Designing a nanobody against an N-acetyltransferase

The target is an N-acetyltransferase from Candidatus Methanosuratincola, or possibly one domain of it. The site spans strands, loops and part of a helix, and mixes hydrophobic side chains with acidic ones and exposed backbone.

Target sequence: MEVVNTGKAFTIRLSPRSSAELAYHTEMDLIFLDSTYVPKKFRGKGVGSRLVEAAISHAKENGLRVVPVCPFAAEYFKKHPEHNGMLAQ

Starting nanobody, 117 residues: QVQLAESGGGLVQPGGSLRLSCSASGGVDSFLAVGWYRQAPGKQRELVASIYLGRADLTNYADSVKGRFTISRDNVEKRVYLEMNNLKPEDTAVYYCNAYNLLSSYWGQGTQVTVSS

Co-folded model of the target and the binder:
């Protein structure tokens, strides 16, 4: 699954008519993970986690700290404490 | 256990105003971010506005509400508000607050906003 960064979202195309997305914005040295959408038919397959992981990689490359506004992203960090160093305080 | 509660919903005519309030046991100032979400019948839940409460108050809005809605925190009452002005029928939804601390995020039970003539 290829993740594309549009400048406003990380996206994965799942079929010709379906995409998953993690909307974000940046301000100061922060990246805010605002909302996650995965079509119901594609849930439970690691798609949302791939989107959050792409955001983490982007944050590392750009010197950003992460604010997981989106509850899915917050839960991802709770389940993956190895990434806690990336969280904003 | 953290408990969130929304209040301030109701029925209002188009062009009207409402102010939603989000409260938490122990106050919202223990959180790093608070977001307001809404869900209309048959639609997915969407972020309306968020406020980051860390080093500085930083706000964000969905394009559909920019210029009409304002998210803010009240340091005295320890609450987060969503002031909704110039309300439109498409703003009709159940509104939920979500608050994030470094341990987890928490939802309230929702408050209904109905914009109808």
């Amino acid at each position: 699954m290829e993740v594309v960064n549009t400048g406003k979202a990380f996206t994965i195309r799942l079929s010709p008519r379906s995409s998953a997305e993690l909307a974000y914005h940046t301000e100061m040295d922060l990246i805010f993970l605002d909302s996650t959408y995965v079509p119901k038919k594609f849930r439970g397959k690691g798609v949302g986690s791939r989107l959050v992981e792409a955001a983490i990689s982007h944050a590392k490359e750009n010197g950003l700290r992460v604010v997981p506004v989106c509850p899915f992203a917050a839960e991802y960090f709770k389940k993956h404490p190895e990434h806690n160093g990336m969280l904003a305080q | 256990q953290v408990q969130l509660a929304e209040s301030g919903g109701g029925l209002v005519q188009p062009g009207g105003s409402l102010r939603l309030s989000c409260s938490a046991s122990g106050g919202v100032d223990s959180f790093l971010a608070v977001g307001w979400y809404r869900q209309a019948p048959g639609k997915q839940r969407e972020l309306v506005a968020s406020i980051y409460l860390g080093r500085a108050d930083l706000t964000n809005y969905a394009d559909s509400v920019k210029g009409r809605f304002t998210i803010s925190r009240d340091n005295v009452e320890k609450r987060v508000y969503l002031e909704m002005n110039n309300l439109k029928p498409e703003d009709t939804a159940v509104y939920y607050c979500n608050a994030y601390n470094l341990l987890s995020s928490y939802w309230g039970q929702g408050t209904q906003v109905t914009v109808s003539s």

Numbering runs sequentially along each chain, without an antibody scheme. Every structure and outcome here is computed, and nothing has been measured.

At the start, the binder's CDR2 lies against the target's E27 to L30, F32 and V67, while CDR3 meets P68, A74 and L87. CDR1 touches the target's terminal Q89, and framework residues add further contacts.

1. Y52V replaces a CDR2 tyrosine that rests against the target's L30, F32 and V67 and hydrogen-bonds to the Q89 backbone. If this change is introduced, binding is predicted to weaken greatly. The binder can no longer be placed reliably, probably because valine is too short for this patch and has no hydroxyl.

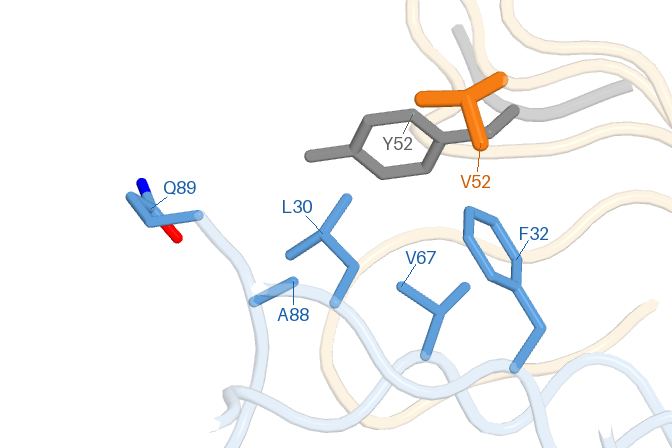
Y52V, with the old side chain in gray, the new one in orange, and target residues L30, F32, V67 and Q89 in blue. Dashes in these pictures mark polar contacts in a single prediction; the text follows the consensus of the predictions, so the two can differ.

2. G54L adds a side chain where CDR2 only grazes the target's Q89. It sharply weakens predicted binding, leaving no dependable model of the complex. That marginal contact explains little, but the loop may need glycine's small size or backbone freedom.

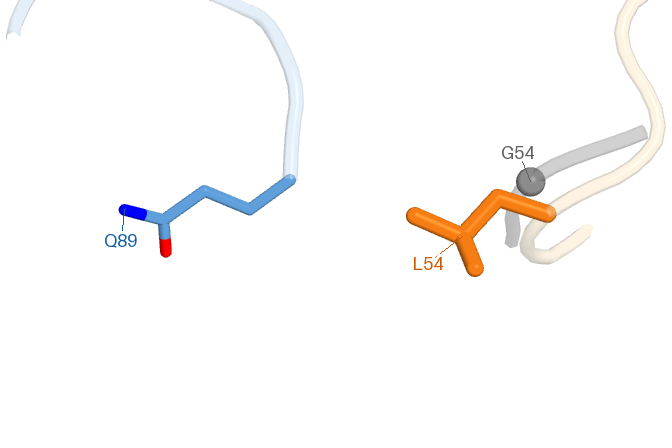
G54L beside target residue Q89.

3. Y52I puts isoleucine in place of the ring lying on the target's L30, F32 and V67. When introduced into this binder, it is expected to impair binding severely. No convincing arrangement emerges, which suggests that one carbon more than valine cannot make up for the ring and hydroxyl.

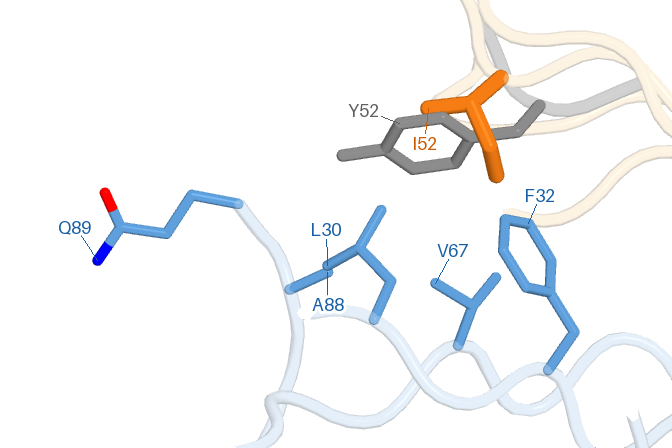
Y52I with target residues L30, F32, V67 and Q89.

4. S105N changes a CDR3 serine that brushes the target's P71 and A74. The prediction: a much worse binder. Its position on the target becomes uncertain, and the serine's faint contacts do not explain why.

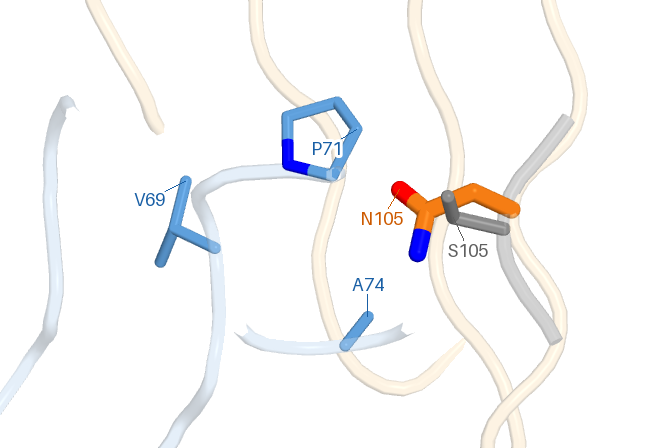
S105N near target residues V69, P71 and A74.

5. S105H replaces the same serine, beside the target's P71 and A74. If histidine goes in, binding is predicted to improve, and this becomes the best design so far. H105 hydrogen-bonds to the target backbone at P68 and V69 and nestles against V69, C70 and P71. Meanwhile the binder's L103 gains contact with the target's F77 and K78, including a backbone hydrogen bond to K78, although binder residues Y100 and L102 let go of A74 and L87, respectively. The ring seems to anchor CDR3 in a more favorable position.

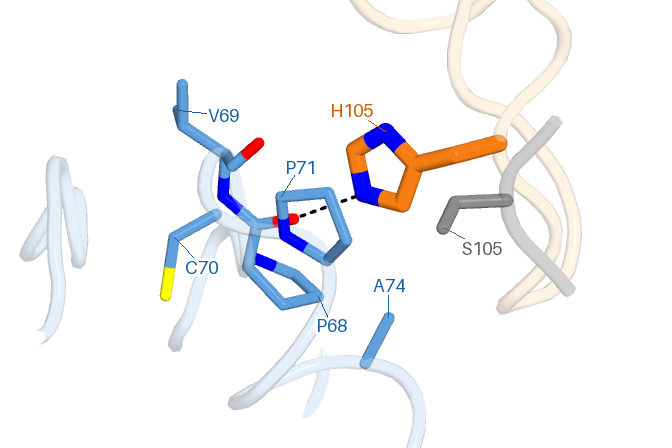
S105H with target residues P68, V69, C70 and P71.

6. L103F enlarges the CDR3 leucine now lying against the target's F77, K78 and L87. It greatly weakens modelled binding. Phenylalanine keeps those neighbors and reaches N84, and the binder's Y100 regains A74. However, the backbone hydrogen bond to K78 disappears, as does one from the binder's N60 to the target's H25. The added bulk may push the loop out of place.

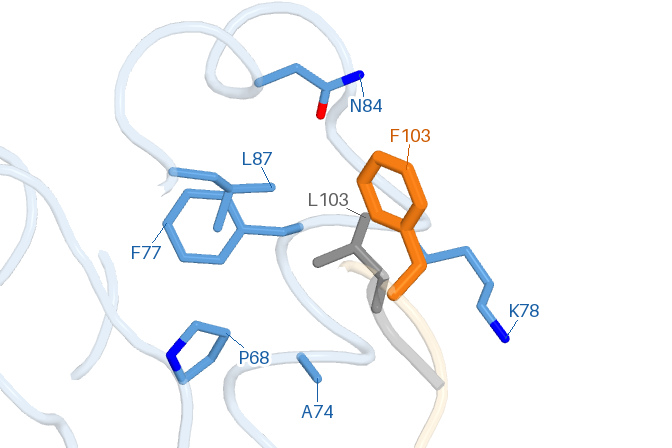
L103F among target residues F77, K78, N84 and L87.

7. T59P alters a CDR2 residue that only skims the target's E27. When introduced, it improves predicted binding, and it is carried forward with S105H. Proline touches E27 just as lightly, so contacts do not explain the gain; it may stiffen the backbone in a useful shape.

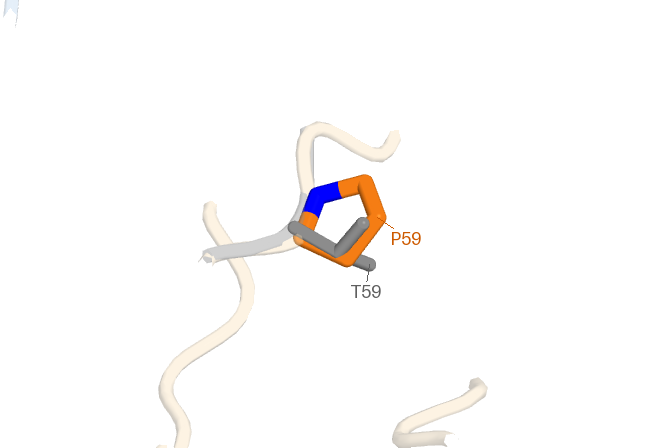
T59P, with no target residue close enough to be drawn.

8. Y52I is tried on the S105H/T59P design, where the tyrosine still meets the target's L30, F32, V67 and Q89 backbone. The computed result: a far worse binder. Again there is no trustworthy placement, so the gains elsewhere apparently cannot cover for the tyrosine.

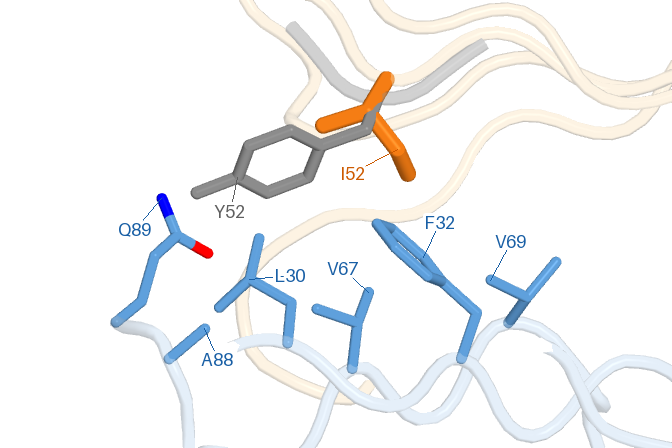
Y52I with target residues L30, F32, V67, V69 and Q89.

9. H105R replaces the histidine that, in the best design so far, bonds to the target's P68 backbone and touches V69 and P71. If arginine is introduced, binding is expected to fall steeply. It bonds to the P68 and V69 backbone and keeps P71, but no longer packs against V69. The binder also loses L32's contact with Q89 and the hydrogen bonds from N60 to H25 and L103 to K78. The long, charged chain probably fits poorly enough to disturb the wider interface.

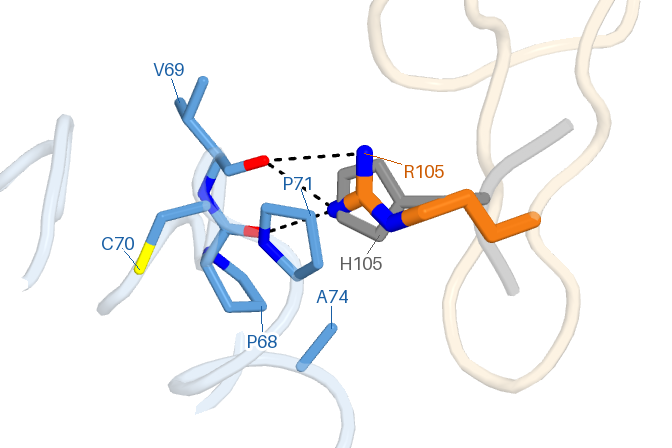
H105R with target residues P68, V69 and P71.

10. Y52L puts leucine where tyrosine spans the target's L30, F32 and V67 and reaches Q89. This weakens predicted binding drastically, and the complex cannot be modelled with confidence. Hydrophobic character alone appears insufficient here.

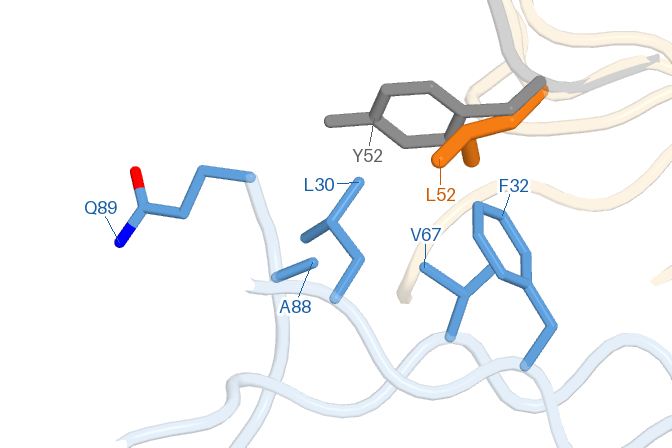
Y52L laid onto the earlier design's pose, with target residues L30, F32, V67 and Q89.

11. L103Y replaces the leucine that contacts the target's F77, K78 and L87. When introduced into this binder, it impairs computed binding. Tyrosine keeps those contacts and both touches and hydrogen-bonds to N84, while the binder's Y100 regains A74. As with phenylalanine, the backbone bond to K78 is lost. The new bond may partly compensate, which would fit the milder setback.

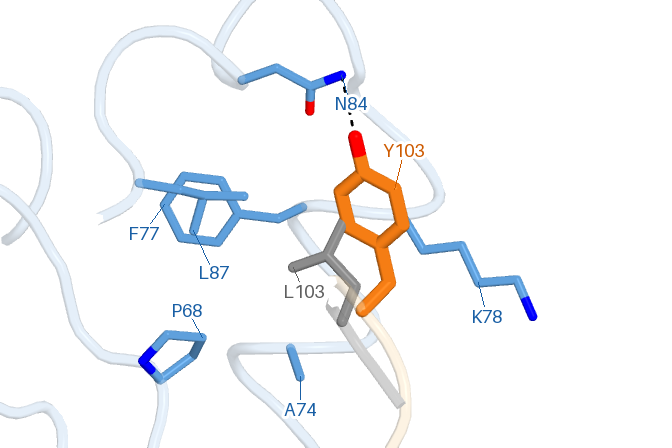
L103Y among target residues F77, K78, N84 and L87.

12. A33V enlarges a CDR1 alanine that scarcely reaches the target's V67. The prediction: a better binder, making A33V/T59P/S105H the best design so far. Valine settles against the target's V69, probably filling spare room beside a hydrophobic surface while leaving the other contacts intact.

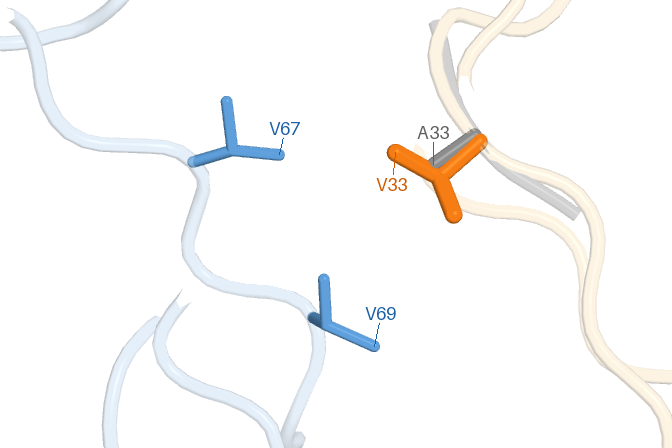
A33V beside target residues V67 and V69.

13. Y52H substitutes a different ring for the one covering the target's L30, F32 and V67. If it is introduced, binding is predicted to weaken greatly. Histidine retains F32 and V67 but loses L30 and the Q89 hydrogen bond, and the salt bridge from the binder's R55 to the target's D29 breaks too. Tyrosine's full length seems to help hold CDR2 in place.

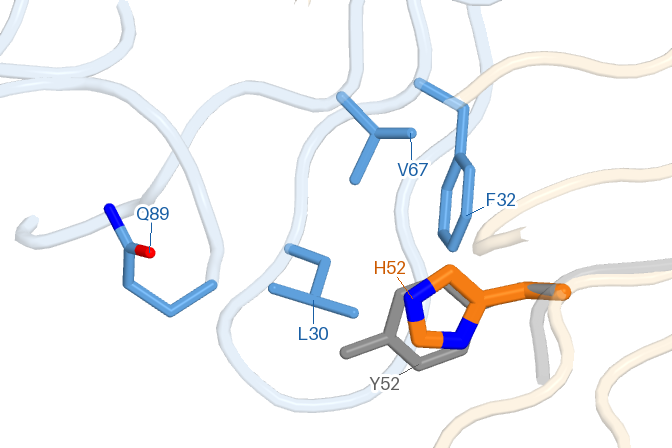
Y52H with target residues L30, F32, V67 and Q89.

14. Y52I returns, now alongside V33, with the tyrosine still contacting the target's L30, F32, V67 and Q89. It severely weakens modelled binding, and no reliable complex results. The extra packing from CDR1 is apparently no substitute.

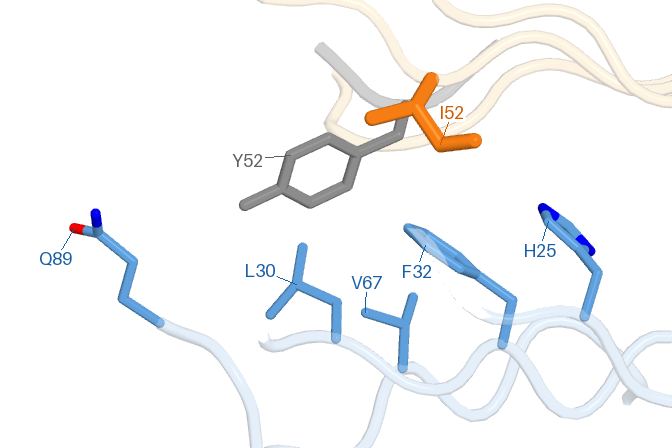
Y52I with target residues H25, L30, F32, V67 and Q89.

15. R55E reverses the charge of the CDR2 arginine paired with the target's D29. When introduced, it is expected to impair binding. Glutamate forms a different salt bridge, with the target's R65. That seems a poorer trade, perhaps because it puts negative charge near D29.

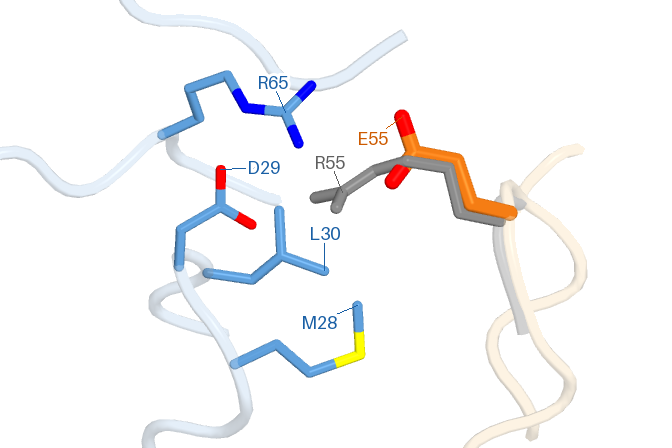
R55E with target residues M28, D29, L30 and R65.

16. Y52L is tried with V33 present, again removing the ring that sits on the target's L30, F32 and V67. The computed result: a much worse binder. Leucine keeps only F32, while the binder's L58 loses M28 and its N60 loses the hydrogen bond to H25. A poor fit here appears to loosen the neighboring interface.

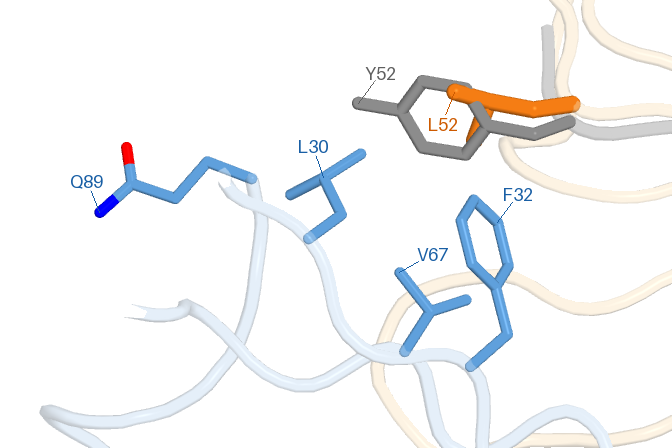
Y52L with target residues L30, F32, V67 and Q89.

17. L58G removes a CDR2 side chain that leans on the target's E27 and M28. It sharply weakens predicted binding, leaving the binder's placement unresolved. Lost packing and a floppier backbone could both contribute.

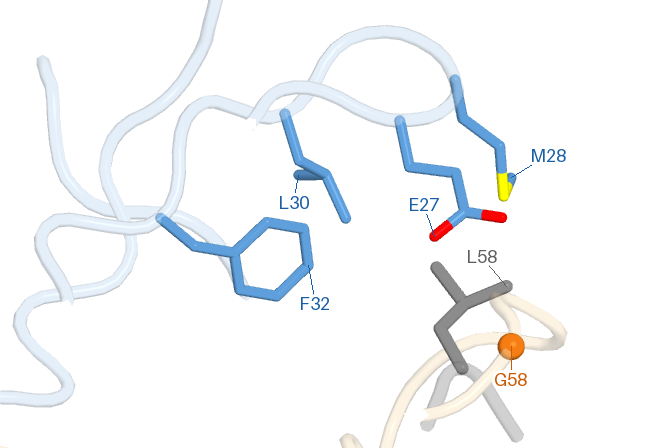
L58G laid onto the earlier design's pose, with target residues E27, M28, L30 and F32.

The best design overall is A33V/T59P/S105H, which has a confidently modelled interface and is predicted to bind far better than the start.

Final sequence: QVQLAESGGGLVQPGGSLRLSCSASGGVDSFLVVGWYRQAPGKQRELVASIYLGRADLPNYADSVKGRFTISRDNVEKRVYLEMNNLKPEDTAVYYCNAYNLLSHYWGQGTQVTVSS

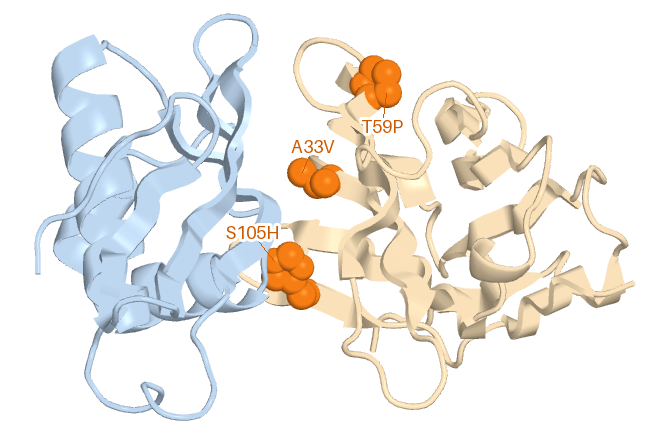
The final complex, with the target in pale blue, the binder in pale orange, and the side chains of A33V/T59P/S105H as orange spheres.

The predictions favor a binder that covers this target's hydrophobic patches while hydrogen-bonding to its exposed backbone. In CDR2, that means tyrosine at 52, lying across the target's L30, F32 and V67 and bonding to Q89. Around it, they favor glycine at 54, arginine at 55 for the target's D29, leucine at 58 for E27 and M28, and proline at 59. In CDR3, histidine at 105 suits the target's P68 to P71 stretch, and leucine at 103 fits against F77, K78 and L87. Valine at 33 in CDR1 adds packing against V69.

The models argue against aliphatic residues or histidine at 52, leucine's bulk at 54, a reversed charge at 55, removing the side chain at 58, aromatic rings at 103, and asparagine or arginine at 105. A larger side chain that reaches a new target residue can still lower predicted binding, so it is worth checking what the rest of the interface gives up.